# Varying a two-helix minibinder against L-ectoine synthase

The binder covers a largely nonpolar surface of bacterial L-ectoine synthase, formed mostly by β-strands, with loops and part of a helix adding to the site. It is a 63-residue miniprotein that lays two helices across this surface.

Target sequence: MIVRNLEECRKTDRLVKAENGNWDSTRLSLVDDGGNCSFHITRIFEGTETHIHYKHHFEAVYCIEGEGEVETLADGKIWPIKPGDIYILDQHDDHLLRAKKTLHLACVFTPGLSGKEVHREDGSYAPAE

Starting binder sequence: NQMSPRRRQQRRNFLRMIRRGTRIIRREWGAAAARRFNRAMRQILRQRFGPGPDDADADDDDV

The predicted pose of the binder on its target:
């Protein structure tokens, strides 16, 4: 059995911060915990816009708290995001994520992240091997 | 879309992750938020993997 606490994990190297300051992500479960999924609590800070394109992962993102929007780059469509909303990147959607109020997101990836990925300039993570 | 042994294991792993996330959200944001998360993520589970043998028995969230 594995039990982890968000605030305790935020005091460790499980807290990963974007170089541009736009977000942080707390890795509560990674692939080496014995599943092929990962679970993160991510904060997208107020007033930011972040380019995201997970080319190698299915991702489901649930908004716990905050306010923002997602824009899909293929068609320019914009979706408001509020607490209770979930968005699903089922087509490896290239998108922009904007926070009007800091977003607190529960993110599930499959295949899961290793926690050692480098966020690429194109908004993707390299796949875990 | 047949459910191979590997795909059934992936489904179980996803469900386990939903349960872990539900407990974290309940602690940090309360029971109502956890129930909403759990419900939403279980819908995703069914969409991605189809119904599984534990759908009726596994609708036991911690909230």
């Amino acid at each position: 059995m594995i039990v982890r606490n968000l605030e305790e994990c935020r005091k460790t190297d499980r807290l990963v911060k974007a170089e541009n300051g736009n977000w942080d992500s707390t890795r509560l479960s990674l692939v080496d915990d014995g599943g092929n999924c990962s679970f993160h609590i991510t904060r997208i800070f107020e007033g930011t816009e972040t380019h995201i394109h997970y080319k190698h992962h299915f991702e489901a993102v649930y908004c716990i708290e905050g306010e923002g929007e997602v824009e899909t780059l293929a068609d320019g469509k914009i979706w408001p995001i509020k607490p209770g909303d979930i968005y699903i990147l089922d087509q490896h959607d290239d998108h922009l994520l904007r926070a009007k109020k800091t977003l607190h997101l529960a993110c599930v990836f499959t295949p899961g992240l290793s926690g050692k990925e480098v966020h690429r300039e194109d908004g993707s993570y390299a796949p875990a091997e | 879309n047949q459910m191979s042994p590997r795909r059934r294991q992936q489904r179980r792993n996803f469900l386990r992750m939903i349960r872990r996330g539900t407990r974290i959200i309940r602690r940090e944001w309360g029971a109502a938020a956890a129930r909403r998360f759990n419900r939403a993520m279980r819908q995703i589970l069914r969409q991605r993997f189809g119904p599984g043998p534990d759908d009726a028995d596994a609708d036991d969230d911690d909230v």

All structures and outcomes here are computed, not measured, and each change in binding reflects how a structure prediction model rates that variant's interface.

At the start, binder helix 1 meets the target through N13, F14, M17, R20, I24, I25, E28 and W29, and helix 2 through F37, A40, M41, I44 and R48. Each candidate is one edit away from the parent, the best design so far, and is compared with it.

## 1. F to W at position 14

F14, on binder helix 1, rests against the target's C37, V108 and T110. With W in its place, the modelled interface is essentially unchanged, and the parent keeps F.

The larger ring holds on to target V108 and T110 and trades C37 for F58. Meanwhile, binder I44 loses target F58 and binder R48 loses target T110, so gains and losses may cancel.

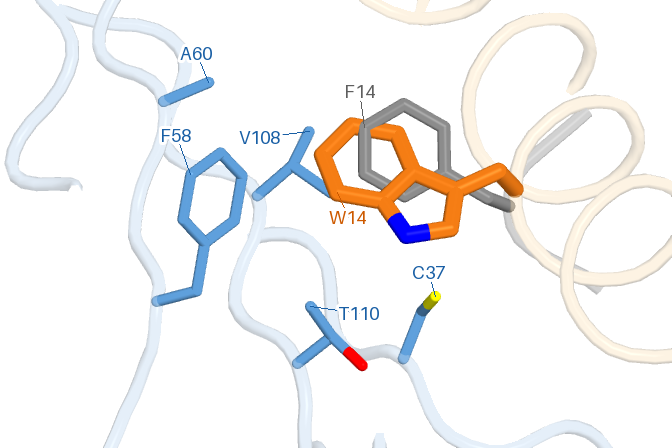
F to W at position 14, with the old side chain gray, the new one orange, and target C37, F58, V108 and T110 blue. Here and below, any dashes link polar atoms that lie close in one sampled model; the text goes by what most predictions agree on, which may be fewer bonds.

## 2. I to V at position 44

This edit trims one carbon from I44, a helix 2 residue touching target F58, I86 and I88. The modelled interface improves greatly, and the candidate becomes the parent.

V44 keeps target F58 and I88 and meets A60 instead of I86. Farther away, binder W29 gains target I41. The smaller branched side chain may let the helices settle better against the strands, though these modest shifts do not fully explain so large an effect.

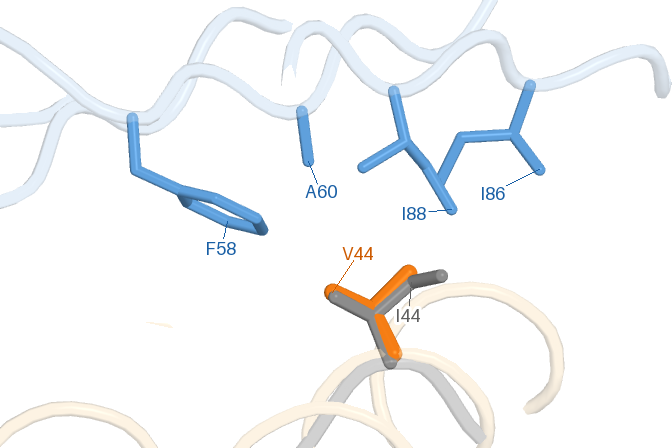
I to V at position 44, among target F58, A60, I86 and I88.

## 3. W to Q at position 29

Binder W29, on helix 1, lies against target L6, I41, I64 and H104 and hydrogen-bonds to E65. Changing it to Q makes the modelled interface deteriorate sharply, so W stays.

The binder can no longer be placed reliably, leaving no new contacts to read. Q can still donate a hydrogen bond, which suggests that the broad nonpolar ring is what is missed.

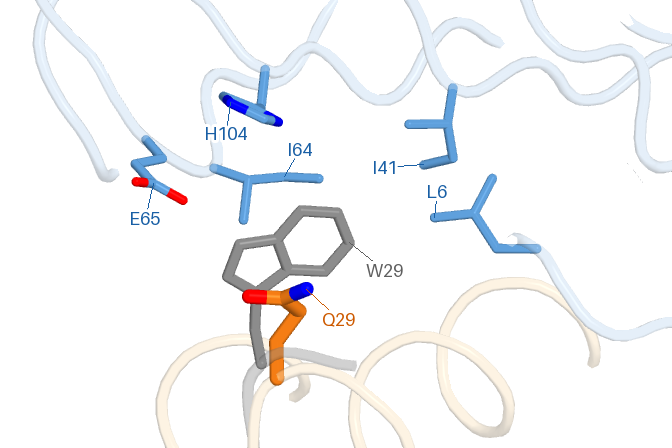
W to Q at position 29, laid onto the parent's pose beside target L6, I41, I64, E65 and H104.

## 4. M to Y at position 17

An aromatic ring replaces M17, which reaches from helix 1 to target S29, C37, S38 and F39. The result is a large deterioration in the modelled interface, and the edit is dropped.

The prediction offers no trustworthy arrangement of the complex. Flexible M plausibly follows the contour here in a way that rigid, hydroxyl-tipped Y cannot.

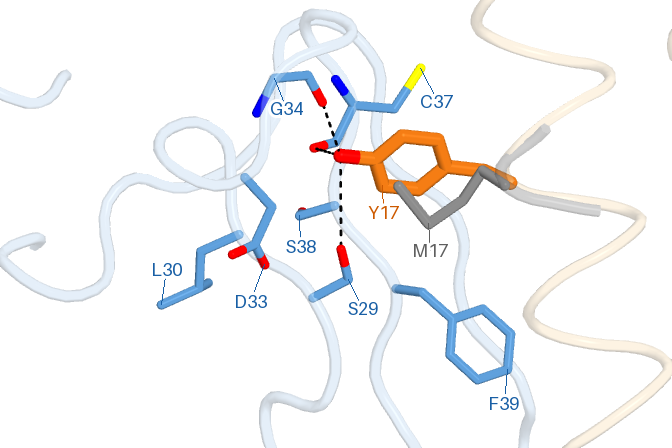
M to Y at position 17, near target S29, C37, S38 and F39.

## 5. I to F at position 24

On helix 1, I24 contacts target L28 and F39. When it becomes F, the modelled interface deteriorates markedly, and the parent stands.

The ring adds target L6 and I41. Other gains include a hydrogen bond from binder R27 to the backbone of target R4. However, binder E28 and W29 both lose target L6, and binder R20 loses its hydrogen bond to target S29. The ring seems to win its contacts by displacing useful neighbours.

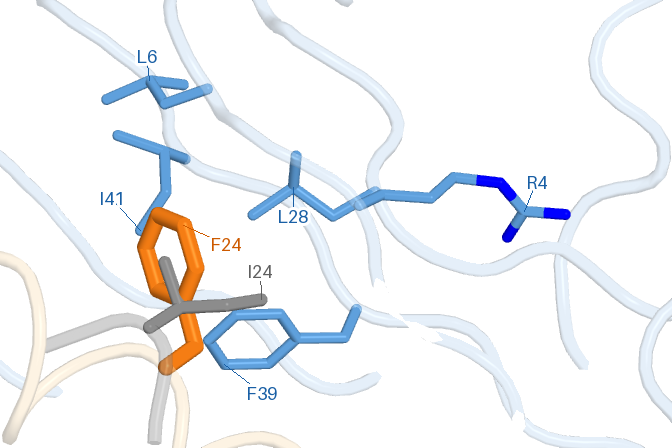
I to F at position 24, with target R4, L6, L28, F39 and I41.

## 6. R to H at position 36

R36 on helix 2 only grazes target Y62, and this candidate substitutes H. The modelled interface holds about level, so R remains.

H36 sits more fully against target Y62, and binder M41 picks up target I86. This position may be too peripheral for closer contact to matter much.

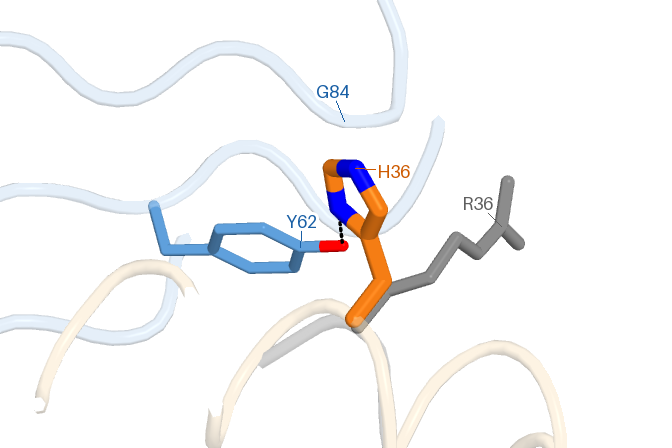
R to H at position 36, beside target Y62 and G84.

## 7. M to W at position 41

Binder M41 points from helix 2 toward target A60 and V108. With W there, the modelled interface deteriorates severely, and M is retained.

The binder's placement becomes uncertain. A likely cause is that the space over these small strand residues suits a slender chain but cannot hold a rigid double ring.

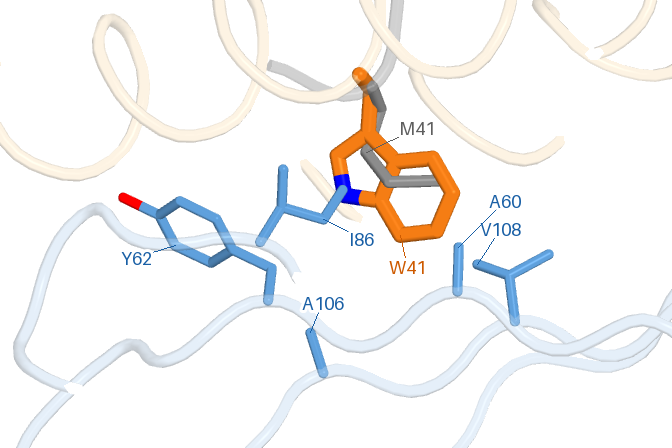
M to W at position 41, facing target A60, Y62, I86, A106 and V108.

## 8. F to D at position 14

Here a short acidic side chain replaces binder F14, the ring covering target C37, V108 and T110. The modelled interface deteriorates greatly, and the candidate is set aside.

No dependable pose emerges. D probably both removes nonpolar packing and puts a charge where shedding water is costly. Since W is tolerated, the position appears to favor a large hydrophobic ring.

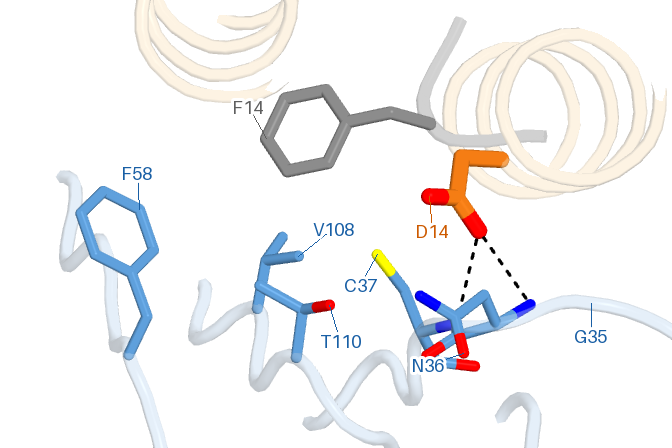
F to D at position 14, near target C37, F58, V108 and T110.

## 9. E to I at position 28

E28 on helix 1 touches target L6 and lies near the like charge of target E7. The edit to I removes the binder residue's charge. A steep deterioration of the modelled interface follows, so E stays.

The complex is too uncertain for contacts to explain this. Relief of repulsion might have been expected to help, but β-branched I may suit this helical position less well than E.

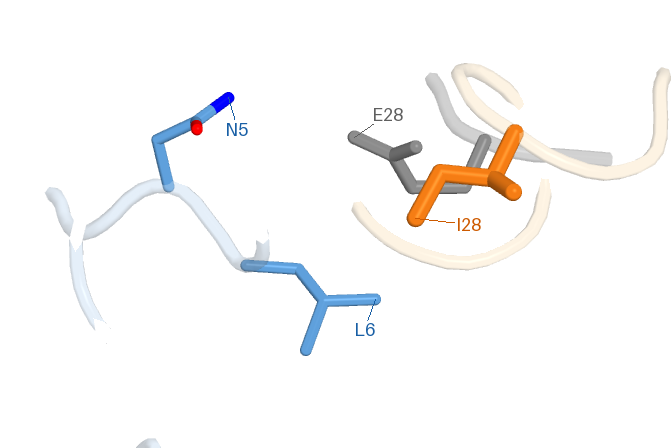
E to I at position 28, next to target N5 and L6.

## 10. R to F at position 20

Binder R20, on helix 1, donates a hydrogen bond to target S29. Exchanging it for F improves the modelled interface, and the edit is carried forward alongside V44.

F20 lies against target I2, L28, S29 and F39. Binder F14 also gains target F58, while binder R48 loses target T110. Covering this mostly nonpolar patch is apparently worth more than the hydrogen bond.

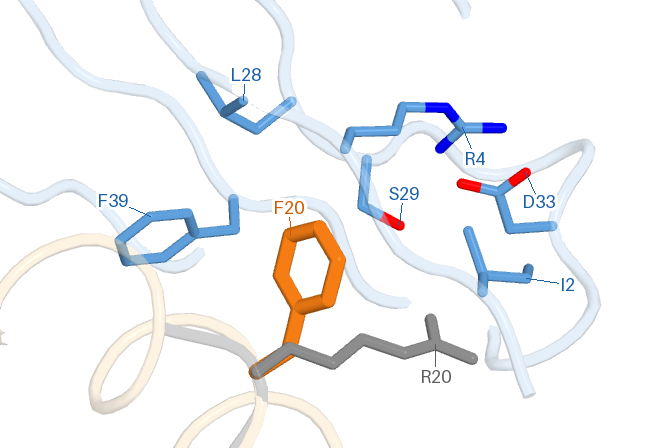
R to F at position 20, among target I2, L28, S29 and F39.

## 11. A to I at position 33

The small A33 of helix 2, which scarcely reaches target Y62, becomes I. The modelled interface improves, making this candidate the parent.

I33 only brushes target Y62 and I64, and binder W29 now rests against target E65 as well as hydrogen-bonding to it. Extra nonpolar bulk may help seat this end of the binder, but such light contacts leave the cause unclear.

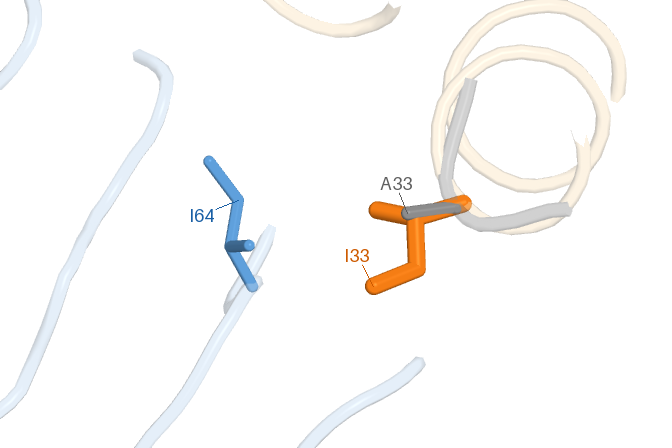
A to I at position 33, beside target I64.

## 12. R to F at position 48

In the parent, R48 on helix 2 leans on target F58. Putting F here leaves the modelled interface much as it was, and the edit is not kept.

The new ring contacts target F58, I88 and D90, but binder V44 loses target A60. The wider coverage may be offset by looser packing one helical turn away.

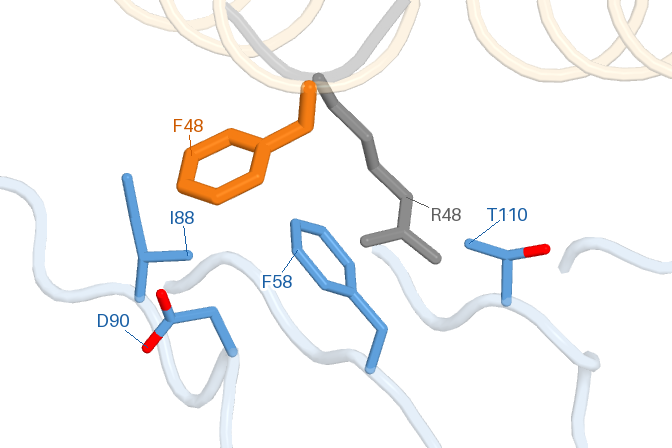
R to F at position 48, with target F58, I88, D90 and T110.

## 13. G to P at position 21

G21 sits within helix 1, in faint contact with target F39. On changing it to P, the modelled interface deteriorates drastically. The parent keeps G.

The prediction cannot settle the binder on the target. P lacks the backbone NH needed for helical hydrogen bonding, so it probably distorts the helix that presents binder M17, F20 and I24.

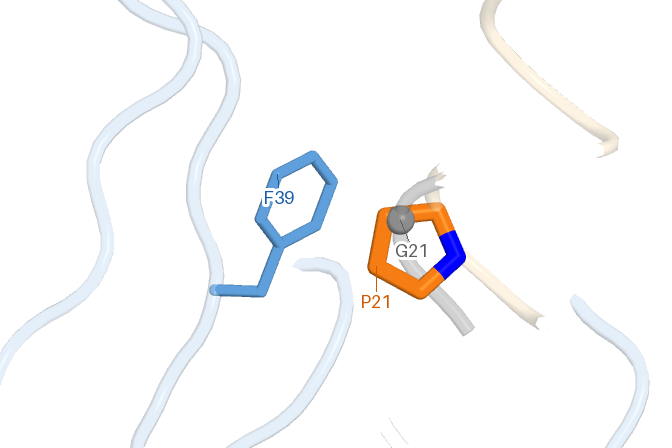
G to P at position 21, opposite target F39.

## 14. M to Y at position 17

The edit from candidate 4 recurs on a parent that now carries F20 and I33, and whose M17 touches target S29, C37, S38, F39 and V108. The modelled interface again deteriorates sharply, and M stays.

This time the contacts can be read. Y17 meets target S29, G35, C37 and S38 and hydrogen-bonds to the backbone of G34 and C37, but loses F39 and V108. Polar bonds to the loop seem a poor exchange for nonpolar contact with the strands.

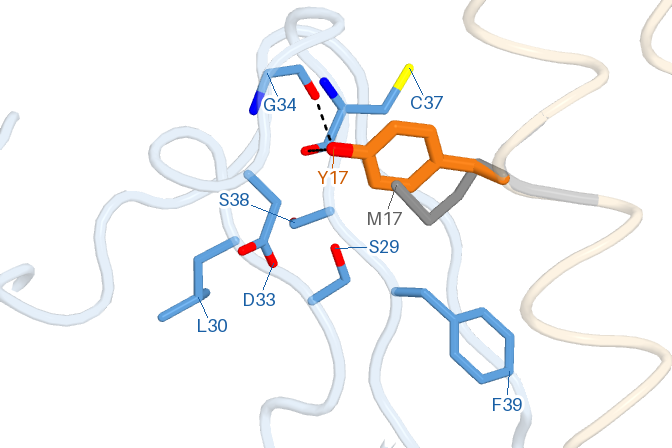
M to Y at position 17, alongside target S29, G34, C37, S38 and F39.

## 15. V to E at position 44

Binder V44 nestles against target F58, A60 and I88, and this candidate replaces it with acidic E. The modelled interface deteriorates heavily, so V is retained.

E44 touches target I86 and I88 but leaves F58 and A60, and binder F14 loses target T110. A carboxylate likely finds nothing on this hydrophobic patch to make up for lost water.

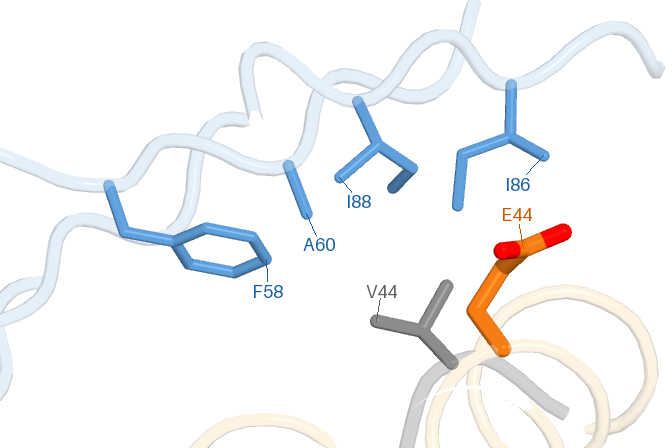
V to E at position 44, among target F58, A60, I86 and I88.

## 16. A to L at position 40

A40 on helix 2 contacts target Y62 and I86. Enlarging it to L makes no appreciable difference to the modelled interface, and the parent keeps A.

L40 has the same partners, while binder R36 gains contact with target Y62 and G84, including a hydrogen bond to the G84 backbone. There appears to be room for L, but little reward for filling it.

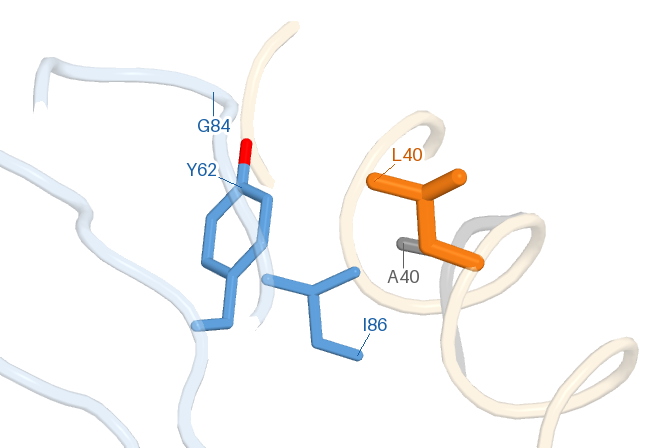
A to L at position 40, near target Y62, G84 and I86.

## 17. M to Q at position 17

Q, a polar residue of similar length, replaces binder M17 against target S29, C37, S38, F39 and V108. The modelled interface deteriorates, and the edit is discarded.

Q17 hydrogen-bonds to target S29 and keeps C37 and V108, but loses S38 and F39. The penalty is smaller than with Y, suggesting that a flexible shape preserves part of the fit while nonpolar character supplies the rest.

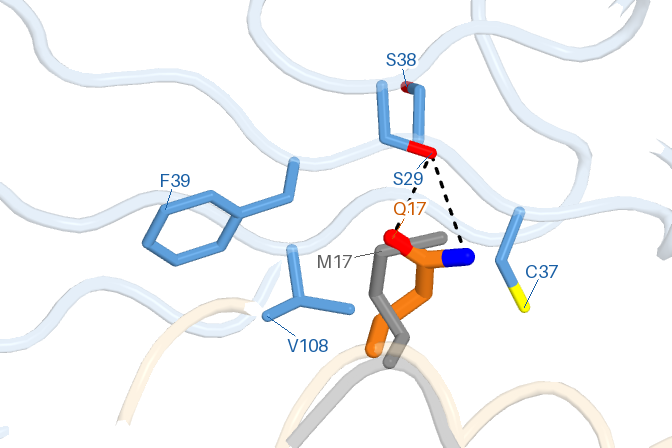
M to Q at position 17, with target S29, C37, S38, F39 and V108.

## 18. A to F at position 40

This candidate puts an aromatic ring where binder A40 meets target Y62 and I86. The modelled interface deteriorates by a wide margin, so A remains.

F40 retains only target Y62. Binder M41 also loses target I86, and binder F14 loses target F58. Given that L is tolerated, the bigger, stiffer ring may be levering the binder away from the strands.

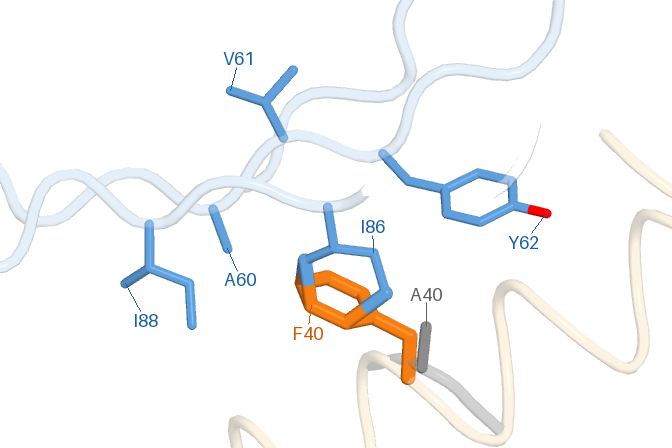
A to F at position 40, facing target A60, Y62, I86 and I88.

## 19. W to P at position 29

Binder W29 now contacts target L6, I41, I64, E65 and H104, with a hydrogen bond to E65. With P in its place, the modelled interface deteriorates, and the parent stands.

P29 reaches only target I64, and binder E28 loses target L6. Loss of the broad ring is the likely cost, as with Q. The contacts do not explain why P does less harm than Q.

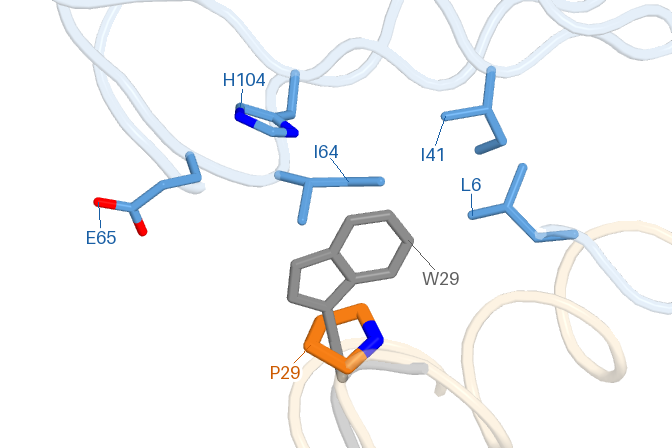
W to P at position 29, beside target L6, I41, I64, E65 and H104.

## The final design

The best design overall is candidate 11, which carries I to V at position 44, R to F at position 20 and A to I at position 33. Its modelled interface is greatly improved over the start and is predicted with confidence.

Final binder sequence: NQMSPRRRQQRRNFLRMIRFGTRIIRREWGAAIARRFNRAMRQVLRQRFGPGPDDADADDDDV

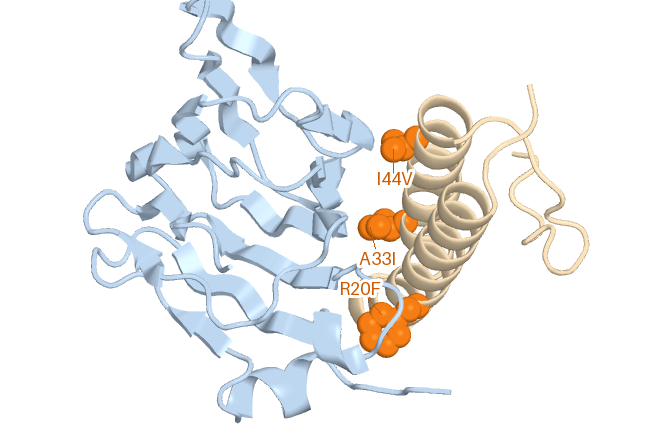
The whole final complex, with the target pale blue, the binder pale orange, and side chains that differ from the start as orange spheres.

## What this target wants from a binder

The predictions favor nonpolar side chains sized closely to the target's strands. On binder helix 1, that means F or W at position 14 over target V108 and T110, flexible M at 17 reaching target F39, F at 20 covering target I2 and L28, and W at 29 beside target I64, E65 and H104. I is preferred to F at 24, and E to I at 28, so added bulk or hydrophobicity does not help everywhere.

On helix 2, they favor I at position 33, A or L at 40, slender M at 41, and compact V at 44 against target F58, A60 and I88. Positions 36 and 48 accept the alternatives tried without benefit. Binder N13, I25 and F37 also contact the target, but their preferences are untested.

The predictions disfavor acidic residues at binder positions 14 and 44, polar-tipped Y or Q at 17, large rings at 24, 40 and 41, P within the helix at 21, and loss of the ring at 29. New contacts appear most useful when they leave the neighbouring nonpolar packing intact.